# Mutating a minibinder against CIC11C00000003294

The surface that our binder covered on CIC11C00000003294 was mostly helical, a patch of leucines and aromatic side chains interspersed with charged and polar ones. The binder was a helical protein of 91 residues. Every structure and outcome here was computed, and none was checked by experiment.

The target sequence: MLSTTPYYAVIFTSKLQDLSEEDLLLYAKLSDRMVELAADQDGYLGVDSARNEVGITVSYWRDLESIKEWKTNSEHTMARNQRKLFYKHYNTRIAVVEREYEFGLI

The starting binder: DEELRLRRTAFLLLIFILLVRDGKGNEEDVEEAAKAFFKLAKEQGKTKEETKEVMKEVFEDYEEANGEDLEDFKPEFEEVFEKLLKAAYSN

A model of the two together, with the target as the first chain:
Amino acid sequence: MLSTTPYYAVIFTSKLQDLSEEDLLLYAKLSDRMVELAADQDGYLGVDSARNEVGITVSYWRDLESIKEWKTNSEHTMARNQRKLFYKHYNTRIAVVEREYEFGLI
Amino acid sequence: DEELRLRRTAFLLLIFILLVRDGKGNEEDVEEAAKAFFKLAKEQGKTKEETKEVMKEVFEDYEEANGEDLEDFKPEFEEVFEKLLKAAYSN
Repeated sequence: MLSTTPYYAVIFTSKLQDLSEEDLLLYAKLSDRMVELAADQDGYLGVDSARNEVGITVSYWRDLESIKEWKTNSEHTMARNQRKLFYKHYNTRIAVVEREYEFGLI
Repeated sequence: DEELRLRRTAFLLLIFILLVRDGKGNEEDVEEAAKAFFKLAKEQGKTKEETKEVMKEVFEDYEEANGEDLEDFKPEFEEVFEKLLKAAYSN
């Protein structure tokens, strides 16, 4: 069923360390696994991501409680101090999505 | 830089092993990460024992960062890692 607004967006912005081609491939596989884990969480509504020099991942959630549970579970899998192995910089923002407009097919 | 690269790849191997334990990963990722880790260790001139020590340190750092006791998993992890290590250093 269609999610009604308001709902929440978690905006993760990052710049990667200078990873080898092999590490980039493995990082991408880990990233895919984390998205799969997020999709199994109660309250998950979707995700959008893209990476050039800056990587941006926006995940969408029903409520703040769902975000808190996902944050706890993802930090359990990816230990807090391990982020410096992959990122030169990262930032997380939580925002309310008050309206959505959509056109086109996936 | 050289140590960071090796520790990063060791961490990836650890995580993929943990994901398989939890029924949330696949063996192909473990194999690819292991291949990458041991290849890099050999390129850096690490002996078998030095390579084992790197993974031990990464495991311990992971335990500390999570604030969890992974003692129940440690024997299974060591068994999996020892098999991979033996295969990588067999001549």

The binder's first helix lay across target Leu26, Leu30, Leu85 and Phe86. Its second formed salt bridges with target Glu22 and Lys29, and its third hydrogen-bonded to the backbone of target His76 and Thr77. Each design mutated the best binder so far, which we will call the parent sequence.

## K24R

Variant K24R had a predicted affinity similar to that of the parent sequence. Lys24, in a binder loop, had rested against target Leu37, with a backbone hydrogen bond to Arg33. Arginine kept the Leu37 contact and traded that bond for a salt bridge to target Asp40, apparently an even exchange. The lysine stayed.

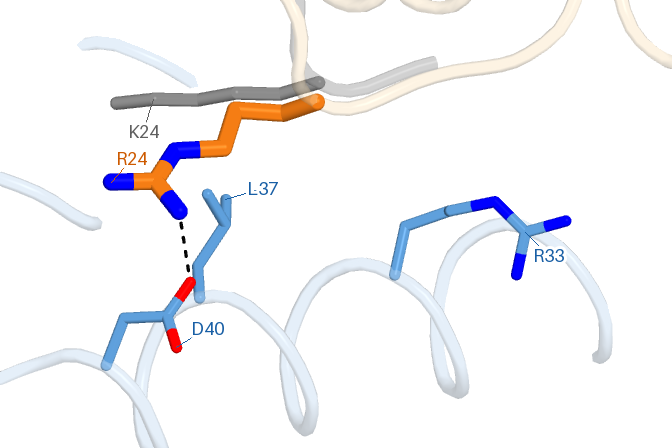
K24R near target Arg33, Leu37 and Asp40, with the old side chain gray, the new one orange and target residues blue. Throughout, dashed lines are the polar contacts of just the one model drawn; a bond that most other predictions lack is treated as absent in the text.

## L12M/Y62M

Next came L12M/Y62M, predicted to bind as tightly as the parent sequence. In the first helix, methionine kept leucine's contacts with target Leu26 and Phe86 and added Asp23. In the third, Met62 gave up tyrosine's hydrogen bonds to the target backbone. A gain may have offset a loss, and neither mutation was kept.

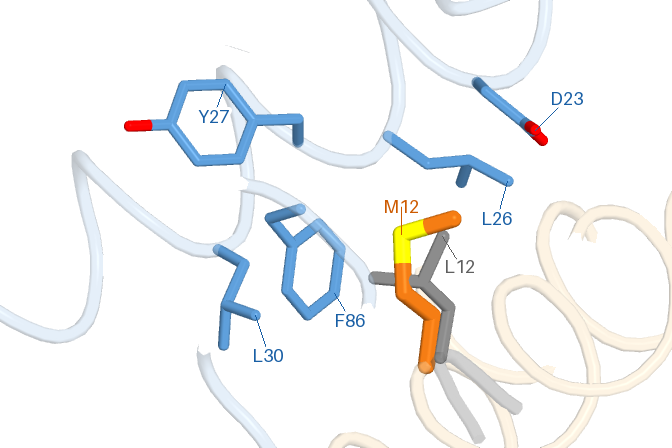
L12M with target Asp23, Leu26, Tyr27, Leu30 and Phe86.

## L12F/A36V

The prediction for L12F/A36V was a gain in affinity. Phe12 retained target Leu26 and Phe86 while reaching Asp23, Tyr27 and Leu30, as though its ring filled space that leucine had left open. In the second helix, Val36 settled against target Glu22 and Leu26, which alanine had only grazed. Either could have been responsible, and both entered the parent sequence.

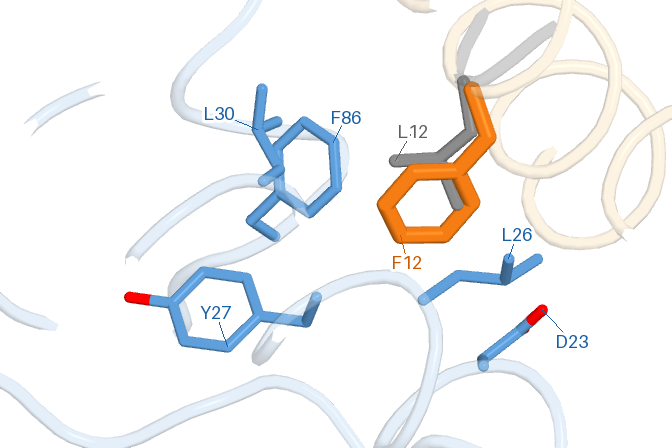
L12F among target Asp23, Leu26, Tyr27, Leu30 and Phe86.

## L18Y

L18Y was predicted to benefit binding, and it too was carried forward. Leu18, in the first helix, had scarcely reached target His76, whereas the longer tyrosine lay against Thr77. Binder Tyr62 and Ala65 also met target Ala79, and binder Asn66 bonded to the His76 backbone, so the benefit may have come partly through the third helix.

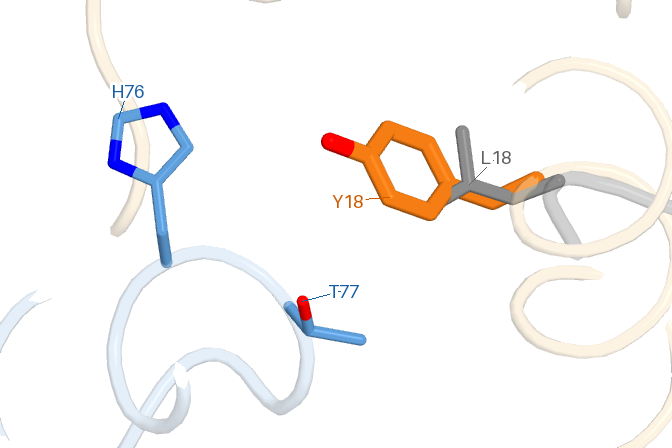
L18Y beside target His76 and Thr77.

## K24V

For variant K24V, computed affinity was about level with the parent sequence. The loop lysine by now had a salt bridge to target Asp40. Valine gave that up and nestled against target Arg33 as well as Leu37, perhaps replacing charge pairing with comparable nonpolar contact. It was not adopted here.

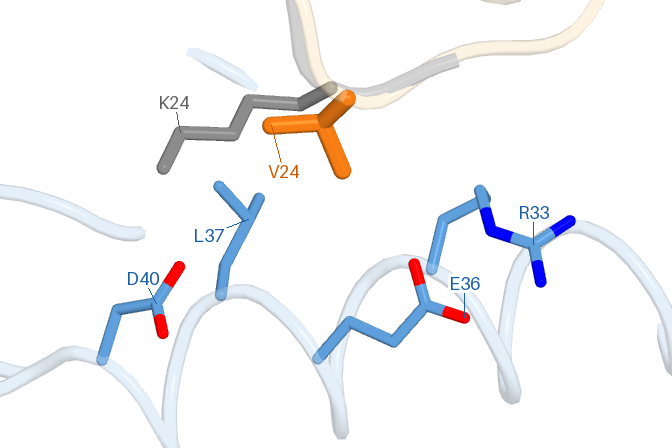
K24V with target Arg33, Glu36, Leu37 and Asp40.

## E32L

With E32L, the resulting binder was expected to hold on as tightly as before. Glu32, in the second helix, had leaned on target Leu26, and leucine extended that to Leu25 and Lys29. The contacts did not explain why the extra packing brought nothing, and the glutamate remained.

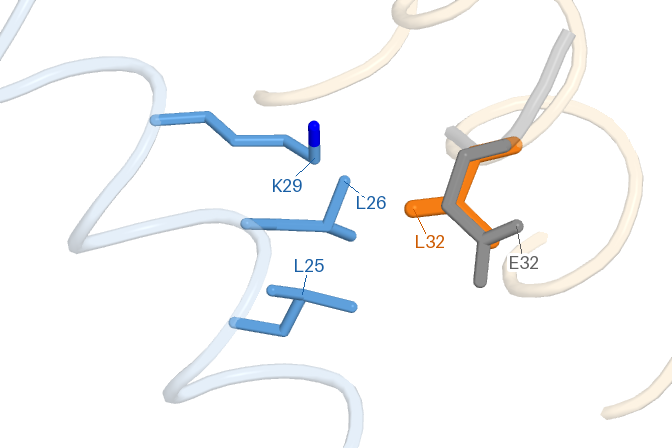
E32L against target Leu25, Leu26 and Lys29.

## A33V

A33V was flagged for a large loss of predicted affinity, and was dropped. Both side chains touched target Leu26 from the second helix. With valine, however, binder Val36 lost Leu26, and binder Lys39 lost its salt bridge to target Glu22. The branched side chain probably needed more room than there was and displaced its helix.

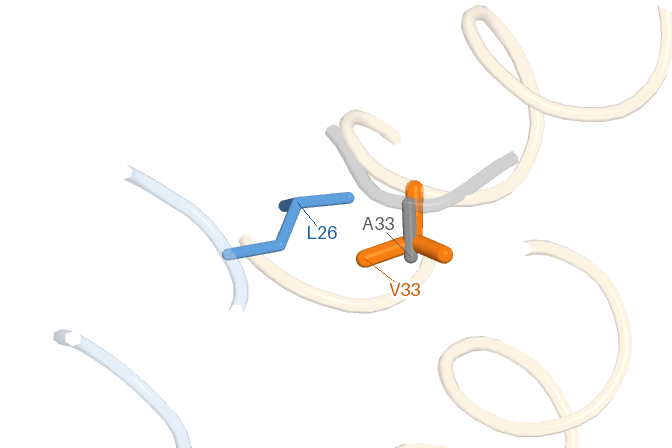
A33V facing target Leu26.

## K24R

On the current parent sequence, K24R was modelled as neutral for binding. Lysine and arginine both lay on target Leu37 and paired with Asp40. One long, positive side chain seemed to serve as well as the other, so nothing changed.

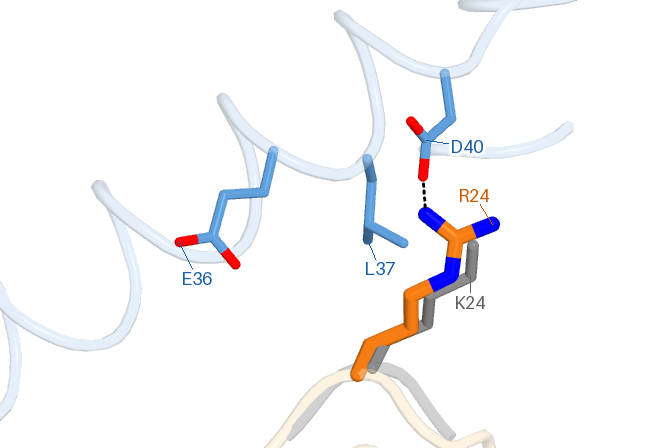
K24R near target Glu36, Leu37 and Asp40.

## A33L/V36S

Variant A33L/V36S fell far below the parent sequence in predicted affinity and was discarded. Leu33 still touched target Leu26, while Ser36 exchanged valine's packing on Glu22 and Leu26 for a hydrogen bond to Glu22. Binder Lys39 again lost its salt bridge. Crowding at 33 would fit the A33V result, though the serine may have shared the blame.

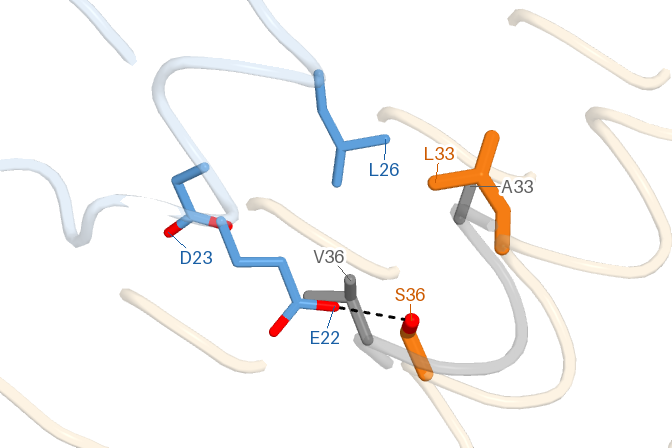
A33L/V36S with target Glu22, Asp23 and Leu26.

## F11L/F16W

When F11L/F16W was evaluated, the prediction was a looser binder. In the first helix, Leu11 kept target Gln82, Leu85 and Phe86 but fell short of Met78. Trp16 kept target Lys29 and Leu30, shifting from Leu26 toward Arg33. Each gave up a hydrophobic partner, either of which might explain the decline, and both phenylalanines stayed.

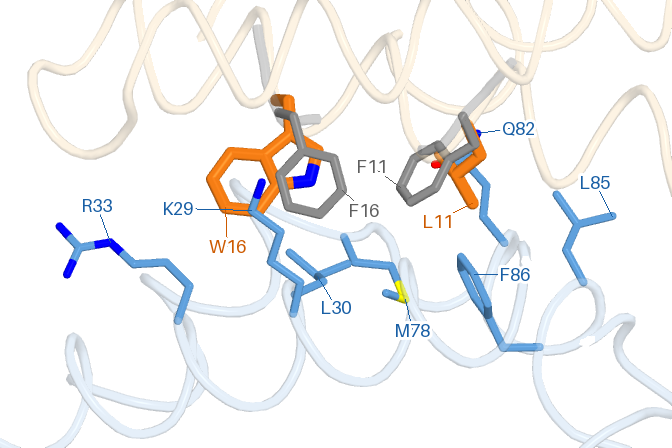
F11L/F16W with target Lys29, Leu30, Arg33, Met78, Gln82, Leu85 and Phe86.

## L19A

L19A drew a forecast of sharply reduced affinity and was set aside. Binder Leu19, in the first helix, had lain against target Arg33, which alanine hardly reached. Binder Lys24 also came away from target Leu37. An arginine's stem offers nonpolar surface, and covering it may have anchored this end of the interface.

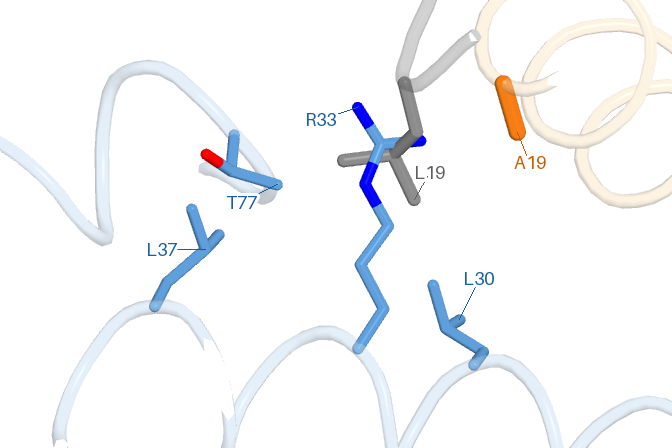
L19A near target Leu30, Arg33, Leu37 and Thr77.

## D69L

D69L was likely neutral for binding, according to the prediction. Asp69, in a binder loop, had both touched and hydrogen-bonded to target His76, and leucine preserved only the touch. That bond seemed dispensable, but with no gain the aspartate stayed.

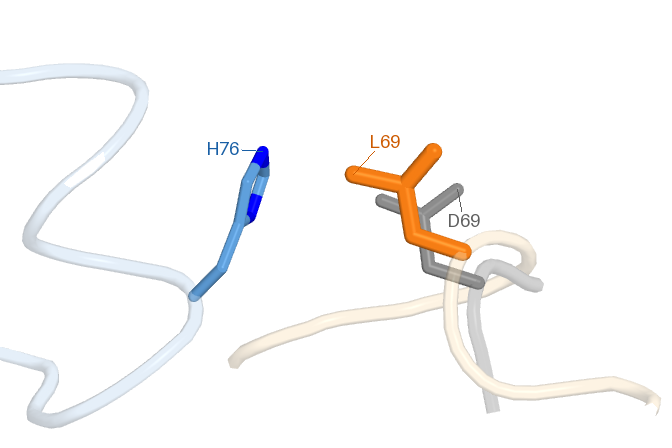
D69L beside target His76.

## F12N

Variant F12N had much lower predicted affinity than the parent sequence and was rejected. Phenylalanine had spanned target Asp23, Leu26, Tyr27, Leu30 and Phe86, whereas asparagine reached only Leu26. A small polar amide was presumably a poor occupant for this largely greasy hollow, where leucine and methionine had also been accommodated.

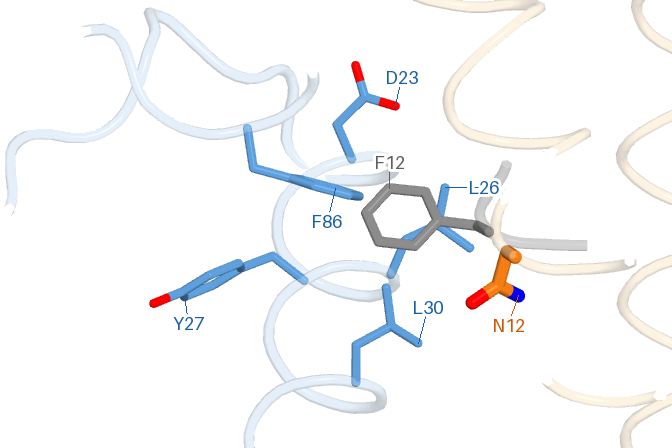
F12N among target Asp23, Leu26, Tyr27, Leu30 and Phe86.

## R7K/L40N/A65S

R7K/L40N/A65S gave a binder predicted to be tighter, and it became the parent sequence. Binder residue 7 only brushed target Leu85 before and after, and residue 40 had no lasting target contact in either form. In the third helix, Ser65 exchanged alanine's contact with target Ala79 for a hydrogen bond to Gln82, which binder Tyr62 now touched too. That made serine a plausible contributor, although it was never tested alone.

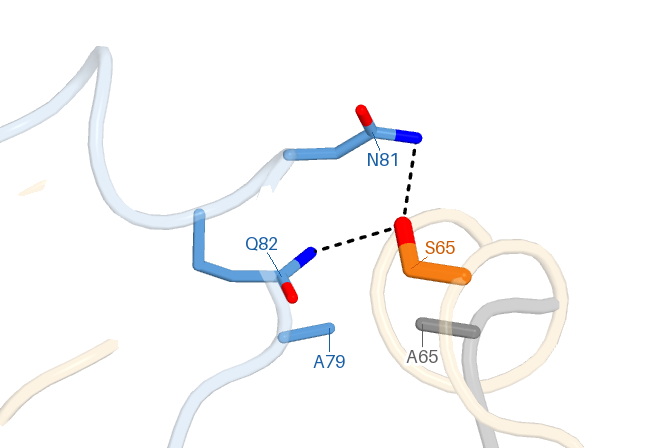
A65S with target Ala79, Asn81 and Gln82.

## K24V

On this background, K24V registered a predicted affinity gain and was kept. As before, valine surrendered the salt bridge to target Asp40 and sat against Arg33 and Leu37. This time binder Asn66 also gained a hydrogen bond to target His76. The local exchange matched the earlier, neutral one, so the benefit seemed to depend on the surrounding sequence.

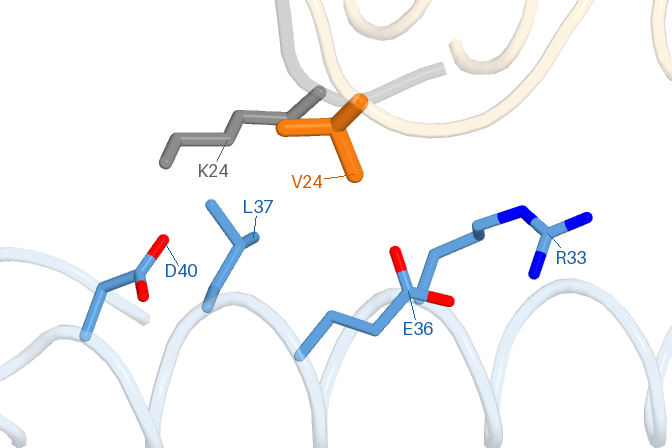
K24V with target Arg33, Glu36, Leu37 and Asp40.

## D72G

D72G was expected neither to help nor to harm binding. Neither aspartate nor glycine made steady contact with the target from this binder loop, which probably explained the indifference. The parent sequence stood.

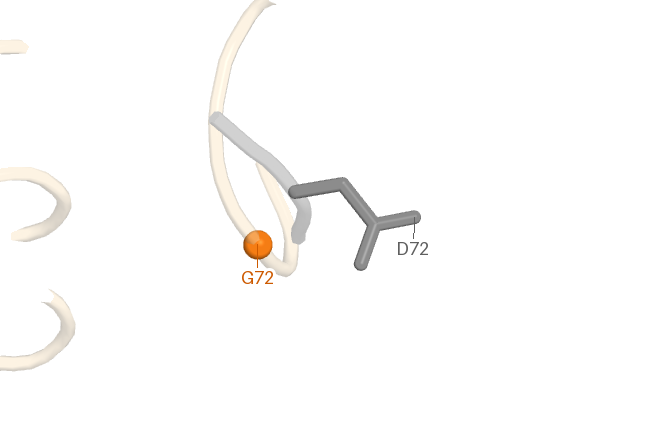
D72G, with no target residue close enough to be drawn.

## V36K

Variant V36K showed a steep drop in computed affinity and was not retained. Lysine still touched target Glu22 but lost Leu26, and it formed no salt bridge in return. Binder Arg5 also lost its links to target Ser20, Glu22 and Asp23. A compact nonpolar side chain apparently suited this spot better, despite the nearby acids.

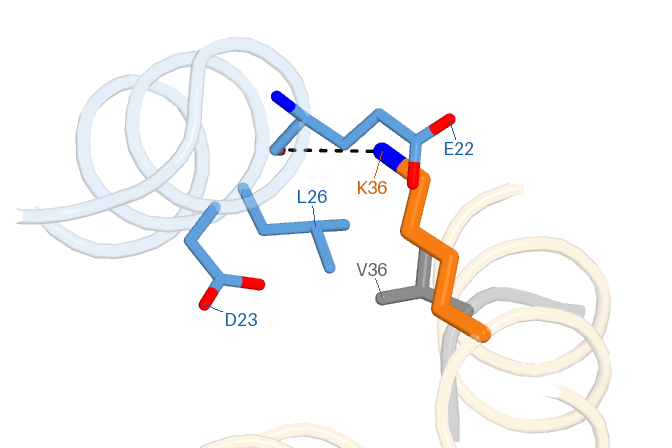
V36K near target Glu22, Asp23 and Leu26.

## R5F/G25A

With R5F/G25A, the modelled binder was looser than the parent sequence, which stayed in place. Arg5, in the first helix, had hydrogen-bonded to target Ser20 and paired with Glu22 and Asp23, while phenylalanine merely skimmed that patch. In the loop, Ala25 hardly met target Arg33, much like glycine. Losing the salt bridges was the more obvious cost, but the alanine could have contributed.

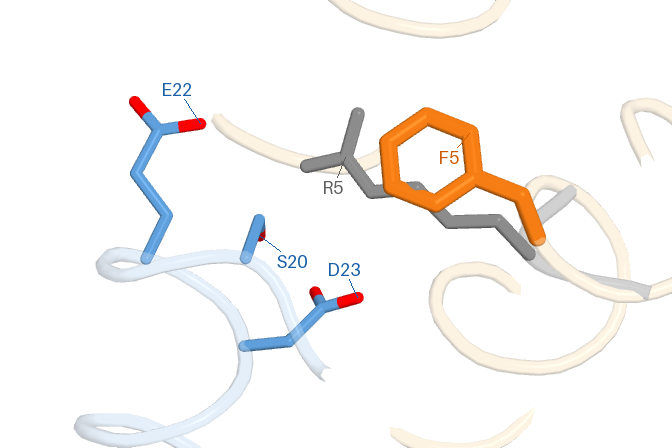
R5F with target Ser20, Glu22 and Asp23.

## G25E

The prediction for G25E was a loss of affinity, so glycine stayed. Glutamate lay against target Arg33 and formed a salt bridge with it, where glycine had made almost no contact. Those additions did not explain the decline. Perhaps the loop needed glycine's backbone freedom, which would also fit the design containing G25A.

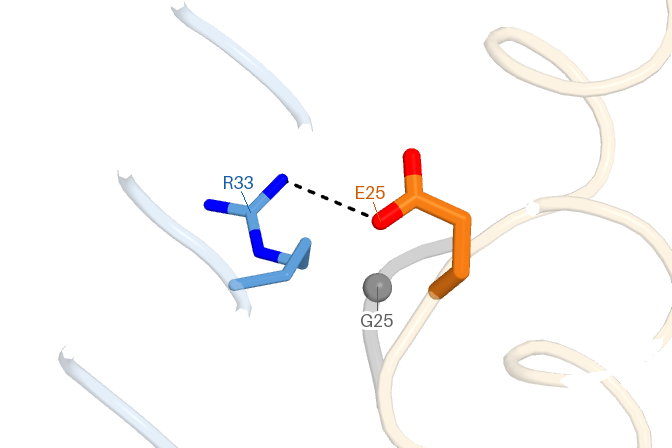
G25E beside target Arg33.

## L12F/A36V, L18Y, R7K/L40N/A65S and K24V together

The best design combined these mutations. It was predicted to bind far better than the starting binder, with a confidently modelled interface.

Its sequence: DEELRLKRTAFFLLIFIYLVRDGVGNEEDVEEAAKVFFKNAKEQGKTKEETKEVMKEVFEDYEESNGEDLEDFKPEFEEVFEKLLKAAYSN

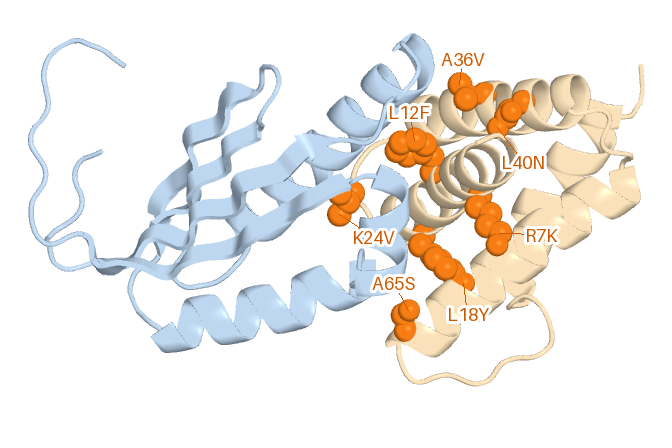
The whole final complex, with the target pale blue, the binder pale orange and side chains that differ from the start as orange spheres.

So what did this target want? The predictions favored a hydrophobic first helix, with binder Phe12 among target Leu26, Tyr27, Leu30 and Phe86, flanked by Phe11 and Phe16, and with binder Leu19 covering target Arg33. They favored tyrosine at binder position 18, although its own contact did not persist. Along the second helix they preferred small alanine at 33 and compact valine at 36, near target Leu26. Valine at binder position 24 helped only on the later background.

Around that core, the favored design placed binder Arg5, Arg8 and Lys39 against the acidic patch of target Glu22 and Asp23. Its third helix offered hydrogen bonds from Asp61, Tyr62, Ser65 and Asn66 to target His76, Asn81 and Gln82.

The predictions argued against a small polar residue at binder position 12, trimming Leu19, enlarging Ala33 or putting lysine at 36, and less strongly against replacing Gly25. Above all, they favored nonpolar side chains that fitted the available space, and an added salt bridge or extra packing did not by itself promise a better design.